# Reshaping a minibinder against a YopX family protein

The target was a YopX family protein from Eubacteriales, or possibly one domain of it. Its site combined strands carrying aromatic side chains with loops rich in acidic ones.

Target sequence: MREILFKAKRKNWRDLPKEEWWVEGSYHHQTDYYGESCDKHYIIDGTETDMEGYGEHYEIDLETLCQYTGLKDKNGNRIWENDIISINTYDYMEPSEDFFGKVVYCEAWACWCIQQPDNEKPIPLCECEGSYQTDRFVEGSTFDNPELFEGE

Starting binder, 81 residues: DEAEELIREFASMSPEDLRAALEEALRRNLRRVRERGARPSEGVWLYRLRSGRYLLLANGRPVRSISIEDGRVRIRRFRRR

Predicted structure:
């Protein structure tokens, strides 16, 4: 079964040490609190527990919410939505062609794609494979490394 | 053109020479920014990626990926479509 995971920066992350910015886990949109309407967004980290024995809840900056693609790169890093990745393909018939860009979800095709910087359309990741080997590498993300995708 | 000439030079180098040339090219980028305010959208640029590979840009567009794999120089193209 594919892991269903999210990550996001914590709310007010600019006031936190960098190592505390990102949290990973289940996404929860809370619309009720003891019978009163609310609008809160959390990542629940099931690997930690609060005082009640439940997963630790972190309120998040919703604009930074990213879904896990279900893929890992060659170094074992999870590949997330908005990651900037490089893809090396290896084929029996040269030349092989590489890819570099941002991971996006294409709703029209219902699939994960790579958006290369000067391409008009994203390319499905399944079309970015070599005939005998495909290596993917996480190079950064648009949140922390915008210079890699947009040039500066 | 400048990018193709540089690619031919890189492709002819040993891995050791290539590492030195890539580091010099990165230092050249820094001088271009400091001295002239140059931007990656103009001319030939080199980035070092987190993975240890290098990205060669021509006028802001990625044109080659450069790496040293198992003691061999690899210079690869990007898919246009």
């Amino acid at each position: 079964m594919r892991e269903i995971l999210f990550k996001a920066k914590r709310k007010n992350w600019r006031d936190l040490p960098k190592e505390e910015w990102w949290v990973e886990g289940s996404y929860h949109h809370q619309t009720d609190y003891y019978g009163e309407s609310c609008d809160k967004h959390y990542i629940i980290d099931g690997t930690e527990t609060d005082m009640e024995g439940y997963g630790e809840h972190y309120e998040i900056d919703l604009e930074t919410l990213c879904q896990y693609t279900g893929l890992k790169d060659k170094n074992g890093n999870r590949i997330w939505e908005n990651d900037i990745i490089s893809i090396n393909t290896y084929d029996y018939m040269e030349p092989s062609e590489d890819f570099f860009g941002k991971v996006v979800y294409c709703e029209a095709w219902a699939c994960w794609c790579i958006q290369q910087p000067d391409n008009e359309k994203p390319i499905p990741l399944c079309e970015c494979e070599g005939s005998y080997q495909t290596d993917r590498f996480v190079e950064g993300s648009t949140f922390d490394n915008p210079e890699l995708f947009e040039g500066e | 053109d400048e990018a193709e000439e540089l690619i031919r030079e890189f492709a002819s180098m040993s891995p050791e020479d290539l590492r030195a040339a890539l580091e010099e090219a990165l230092r050249r980028n820094l001088r271009r920014v400091r001295e002239r305010g140059a931007r990656p959208s103009e001319g030939v640029w080199l980035y070092r990626l987190r993975s240890g590979r290098y990205l060669l840009l021509a006028n802001g567009r990625p044109v080659r990926s450069i790496s040293i794999e198992d003691g061999r120089v690899r210079i690869r193209r990007f898919r246009r479509r």

The binder used its strands and loops to meet the target's F99, F100 and F137, along with the acidic E97, D98, D118 and E139. Each mutant carried one substitution and was compared with the running best. All structures and changes in binding were predicted, not measured.

## S65->E

We begin in the binder's third strand, where S65->E was predicted to weaken binding. Serine had only grazed the target's D98, and the glutamate mutant could not be placed reliably on the target. A likely reason was repulsion between two neighboring acidic groups. The starting design remained the running best.

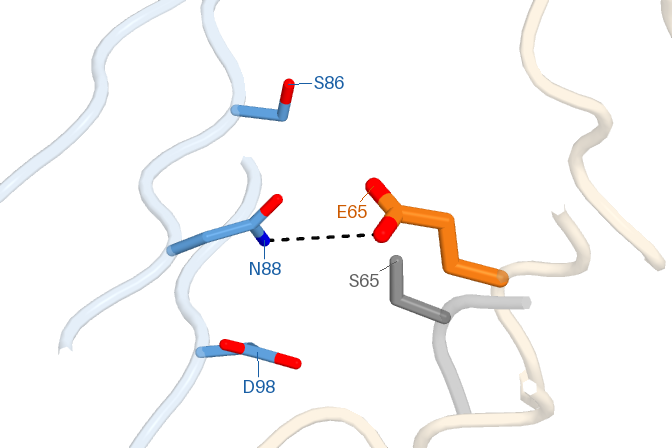
S65->E near target S86, N88 and D98, with the old side chain in gray, the new one in orange and target residues in blue. Throughout, dashed lines are the polar contacts of just the one model drawn; the text counts only contacts that most of the models share.

## R53->L

In the second strand, R53->L was predicted to weaken binding sharply, and was discarded. Arginine had hydrogen-bonded to the target's S86 and rested against F137, whereas leucine yielded no dependable model of the complex. A hydrophobic group alone apparently could not replace arginine's reach and positively charged tip.

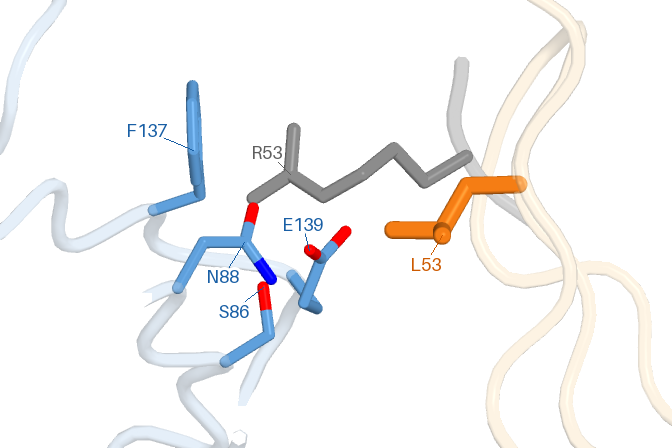
R53->L with target S86, N88, F137 and E139.

## R79->N

Near the binder's C-terminus, R79->N was predicted to strengthen binding and became the running best. Asparagine traded arginine's salt bridge with the target's E97 for a hydrogen bond, while keeping the F99 contact and the backbone bonds to D98 and Q116.

Further along the binder, R80 gained a salt bridge with the target's D118, and R81 reached I123 and paired with E127. Perhaps a shorter side chain let the whole tail settle against the target.

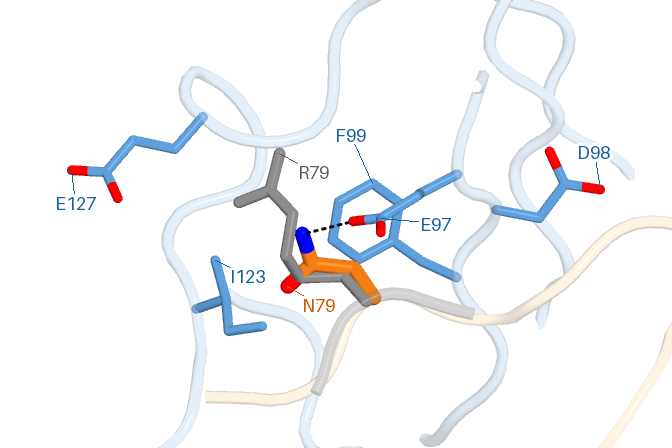
R79->N with target E97, D98, F99, I123 and E127.

## R50->K

The loop substitution R50->K was predicted to leave binding about the same, and was not kept. Both residues lay against the target's E139 and hydrogen-bonded to it through their backbone, which may explain the tolerance. A new backbone bond from the binder's R81 to the target's N119 brought no clear benefit.

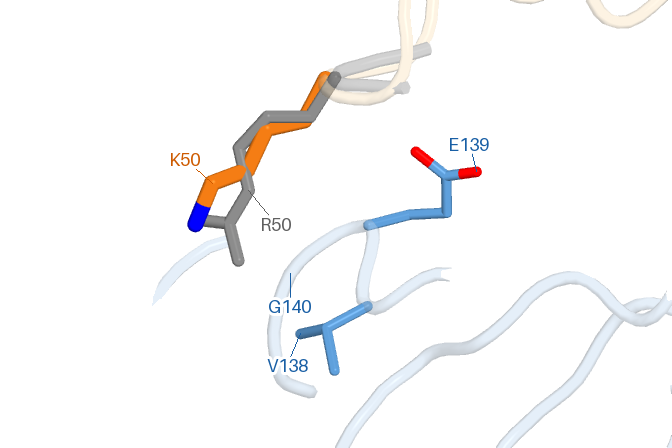
R50->K beside target V138, E139 and G140.

## L57->R

L57->R, in the second strand, was predicted to strengthen binding. Leucine had made no lasting contact with the target. Arginine reached G151 and hydrogen-bonded to the backbone of E147, L148 and F149, while the binder's L49 gained a contact with L148.

Arginine's tip can donate hydrogen bonds to several carbonyls at once, which probably suited this helical stretch of the target. It joined N79 in the running best.

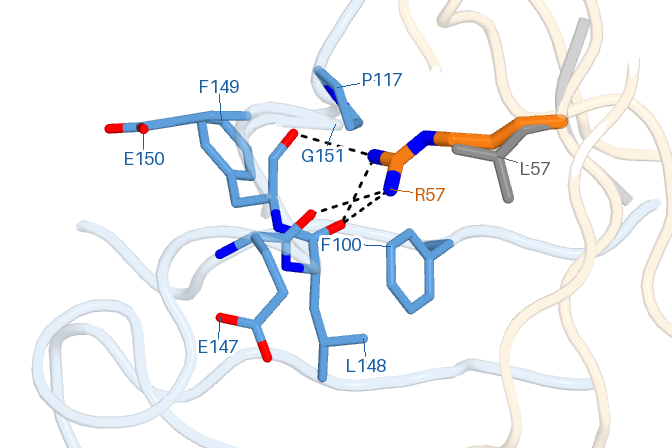
L57->R with target F100, P117 and E147 through G151.

## S51->R

Would arginine also suit the loop after the first strand? S51->R was predicted to weaken binding greatly, and serine stayed. It had nestled against the target's F137 and held E139 through both its hydroxyl and its backbone. The mutant had no trustworthy bound arrangement, suggesting that arginine was too bulky despite its complementary charge.

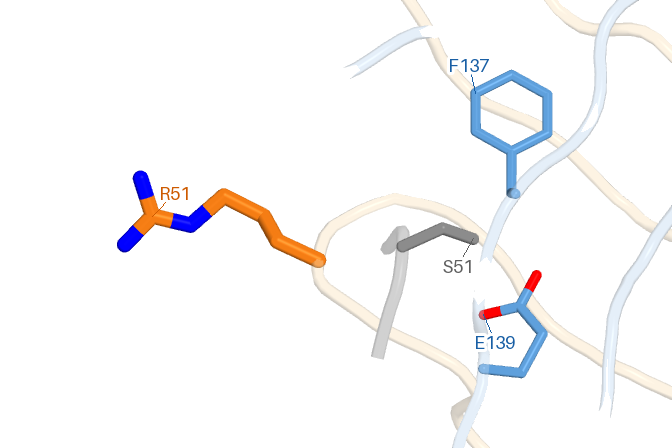
S51->R laid onto the earlier design's pose, with target F137 and E139.

## R81->M

At the binder's last residue, R81->M made little difference to predicted binding and was not adopted. Methionine kept the contact with the target's I123 but gave up arginine's salt bridge and hydrogen bond to E127. The binder's R61 also stopped leaning on D118. Evidently the polar links at this terminus were dispensable in the model.

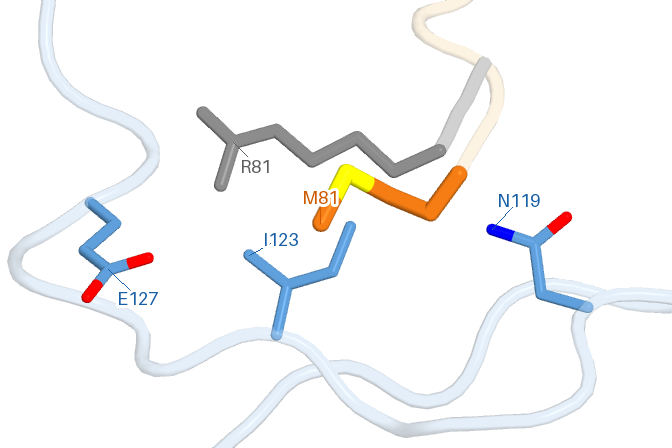
R81->M with target N119, I123 and E127.

## R76->E

Reversing a charge in the fourth strand, R76->E, was predicted to weaken binding severely. Arginine had formed a salt bridge with the target's D98, touched Y90, and hydrogen-bonded to S96 and the backbone of T89. Glutamate left the complex unresolved, plausibly because it offered no hydrogen-bond donor and set a negative charge beside D98. Arginine was retained.

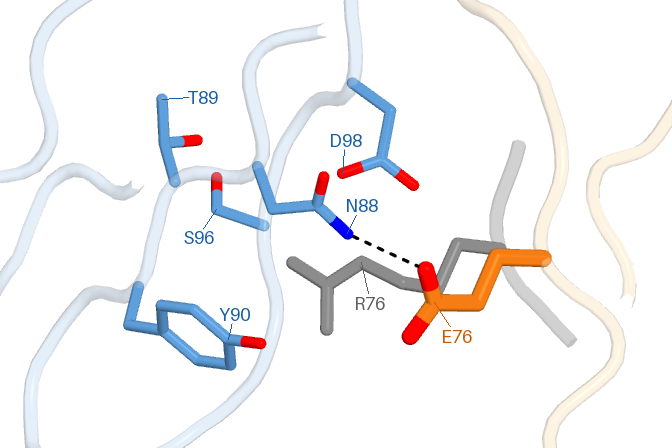
R76->E among target N88, T89, Y90, S96 and D98.

## L49->V

In the first strand, L49->V was predicted to weaken binding by a wide margin, so leucine remained. It had sat against the target's F100, E139 and L148, and with valine no convincing placement emerged. Valine is also hydrophobic, but it is shorter and branches closer to the backbone, so it probably could not fill the same space.

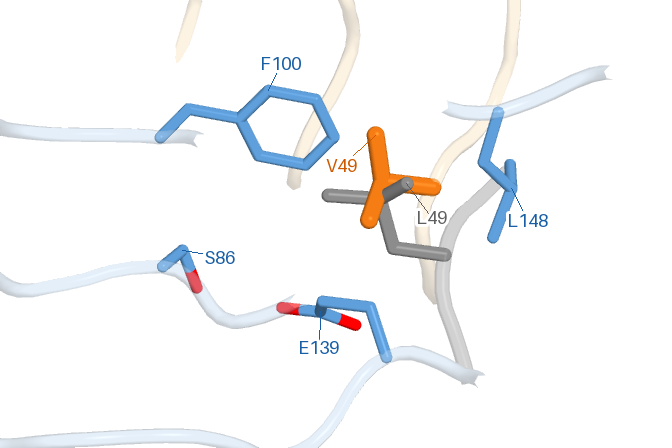
L49->V with target S86, F100, E139 and L148.

## R50->S

Predicted binding was essentially unchanged by R50->S, and the running best stood. Serine preserved the backbone bond to the target's E139 and added hydrogen bonds to V138 and E139. Elsewhere, the binder's Y47 shifted from L148 to G151, and its R77 lost a salt bridge with E97. As with lysine, the backbone seemed to matter more than the side chain.

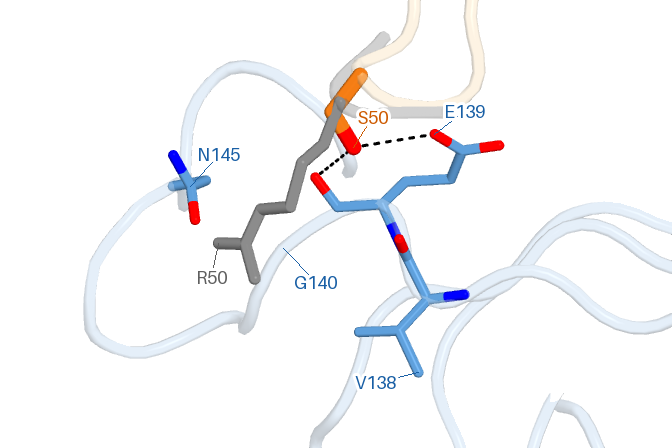
R50->S beside target V138, E139, G140 and N145.

## P62->L

P62->L, in the third strand, was predicted to strengthen binding and was carried forward with N79 and R57. Proline had touched only the target's P117. Leucine also reached F100 and made a backbone hydrogen bond to D118. The gain may have come from covering more hydrophobic surface and from supplying the backbone NH that proline lacks.

Other binder residues adjusted as well. S65 bonded to the target's D98 and Y47 moved from L148 to G151, while R61 and R77 lost salt bridges with D118 and E97, respectively.

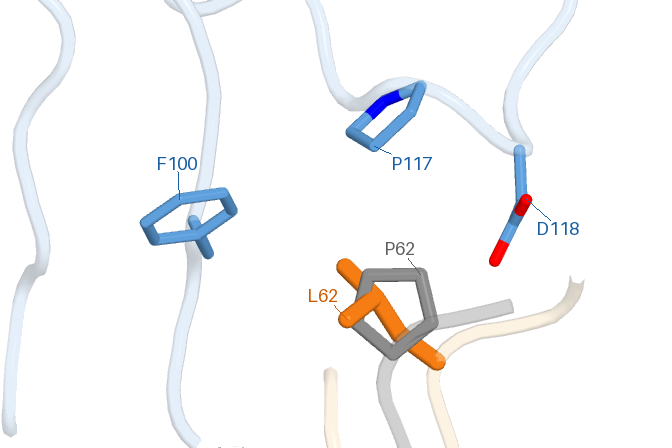
P62->L with target F100, P117 and D118.

## N79->M

Back in the tail, N79->M was predicted to weaken binding and was set aside. Methionine kept the backbone bonds and the contact with the target's F99, but lay against E97 without hydrogen-bonding to it. The binder's R81 also lost its bond to the backbone of E127. A long side chain may have unsettled the tail.

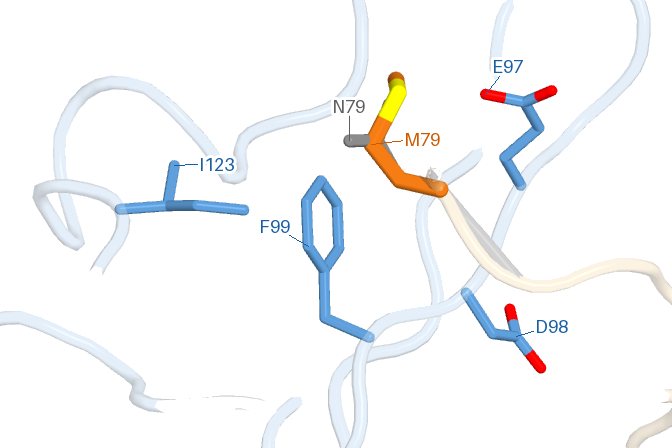
N79->M with target E97, D98, F99 and I123.

## R53->E

For R53->E, the prediction was much weaker binding, and the running best held. By this stage arginine rested against the target's N88 and F137. Glutamate made no persistent contact, and the binder docked differently. Together with the leucine mutant, this suggested a need for a long, positive side chain facing this acidic target.

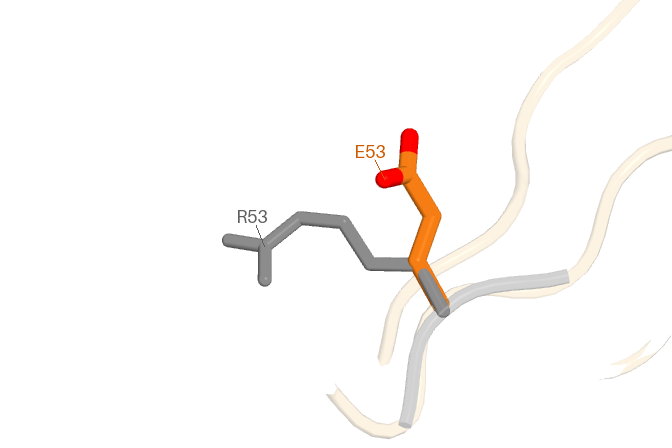
R53->E with the old binder laid onto the new pose, where no target residue was close enough to draw.

## N79->A

Trimming the tail residue with N79->A was predicted to have little effect on binding, and asparagine stayed. Alanine still touched the target's E97 and F99 and kept the backbone bonds to D98 and Q116. The side-chain bond to E97 disappeared, as did the salt bridge from the binder's R81 to E127. Compactness therefore seemed more important than either link.

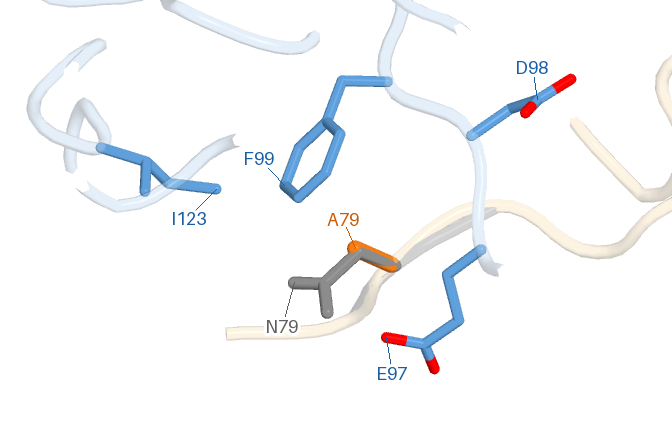
N79->A with target E97, D98, F99 and I123.

## F78->L

One position earlier, F78->L was predicted to weaken binding and was dropped. Phenylalanine had spanned the target's D98, F99 and F100, but leucine fell short of F100. The binder's P40 and Y47 also lost hold of the target's E152 and G151, respectively. The broad ring probably helped seat the binder on this aromatic patch.

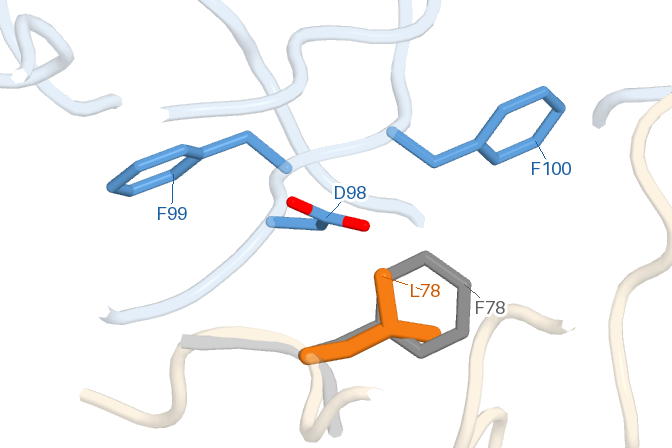
F78->L against target D98, F99 and F100.

## L49->K

A large weakening of binding was predicted for L49->K, which went no further. Leucine had lain against the target's F100 and E139, and the lysine mutant could not be modelled on the target with any certainty. Although E139 offered an opposite charge, burying lysine beside F100 was probably costly. With valine, this pointed to a need for both hydrophobicity and the proper shape.

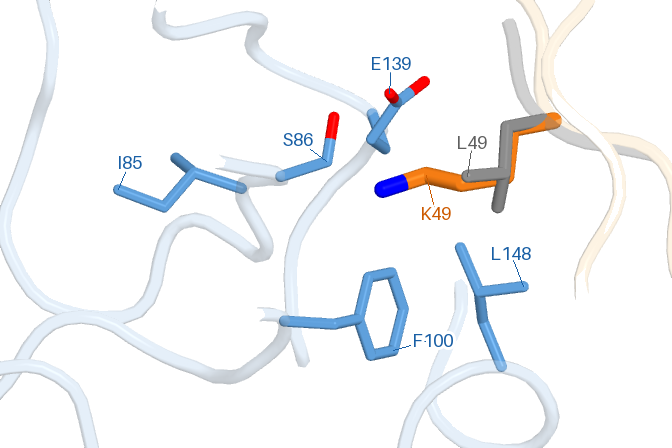
L49->K laid onto the earlier design's pose, with target I85, S86, F100, E139 and L148.

## N79->Q

N79->Q added just one methylene group, yet was predicted to weaken binding markedly and was not kept. Glutamine lost the hydrogen bond to the target's E97 while retaining the backbone bonds and the F99 contact. The binder's R74 and R76 newly touched P95, and R76 also met N88.

These contacts did not explain the size of the loss. Its direction fitted the pattern, though: asparagine and alanine fared better than arginine, methionine and glutamine.

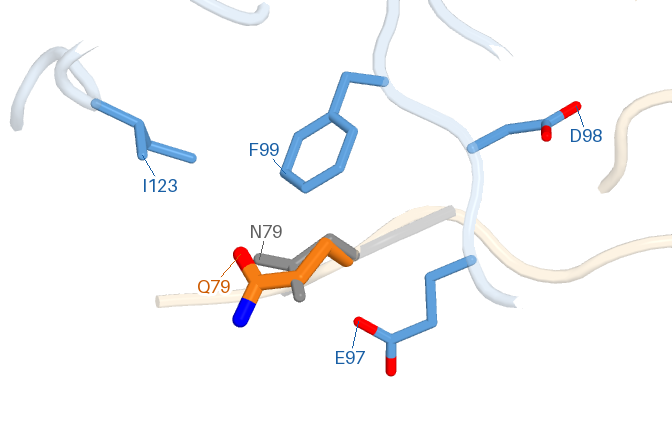
N79->Q with target E97, D98, F99 and I123.

## R76->Y

In the fourth strand, R76->Y was predicted to weaken binding substantially, so arginine stayed. Tyrosine lay against the target's P95 and D98 but lost the D98 salt bridge and the bond to T89's backbone. The binder's Y47, R57 and S65 each lost some contact too. Since glutamate had also fared poorly, arginine's charge and hydrogen bonding both seemed important.

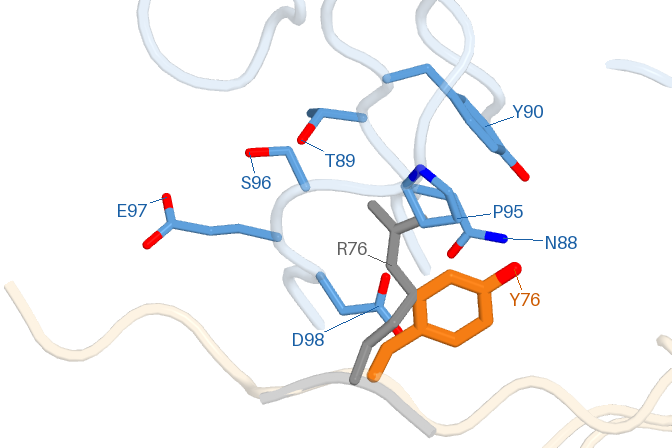
R76->Y among target N88, T89, Y90 and P95 through D98.

## The final design

The best design combined R79->N, L57->R and P62->L. It was predicted to bind far more strongly than the start, with a confidently modelled interface.

Final binder: DEAEELIREFASMSPEDLRAALEEALRRNLRRVRERGARPSEGVWLYRLRSGRYLLRANGRLVRSISIEDGRVRIRRFNRR

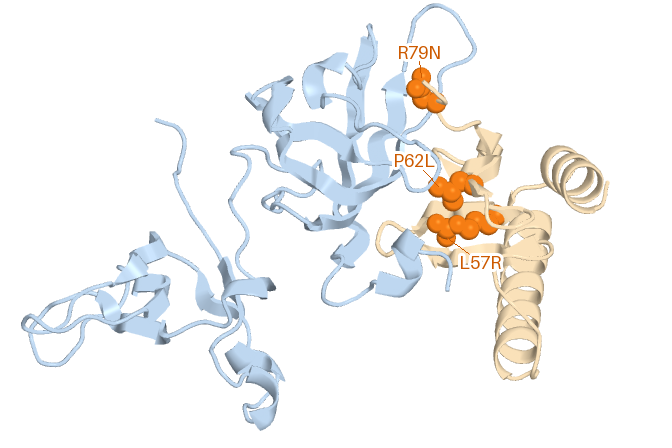
The final complex, with the target in pale blue, the binder in pale orange and side chains differing from the start as orange spheres.

## What this target wanted from a binder

The predictions favored close hydrophobic contact around the target's F100, supplied by leucine at binder positions 49 and 62 and phenylalanine at 78. They favored arginine at binder position 53 beside F137, at 57 against the backbone of L148 and F149, and at 76 beside D98.

Small residues were preferred where the binder's backbone bonded to the target: serine at 51, holding E139, and asparagine or alanine at 79, holding D98 and Q116. Binder positions 50 and 81 tolerated the substitutions tried.

The predictions argued against glutamate at binder positions 53, 65 and 76, uncharged replacements at 53 and 76, smaller hydrophobic residues at 49 and 78, lysine at 49, and long side chains at 51 and 79. Even on this acidic surface, positive charge was favored only where it appeared to fit.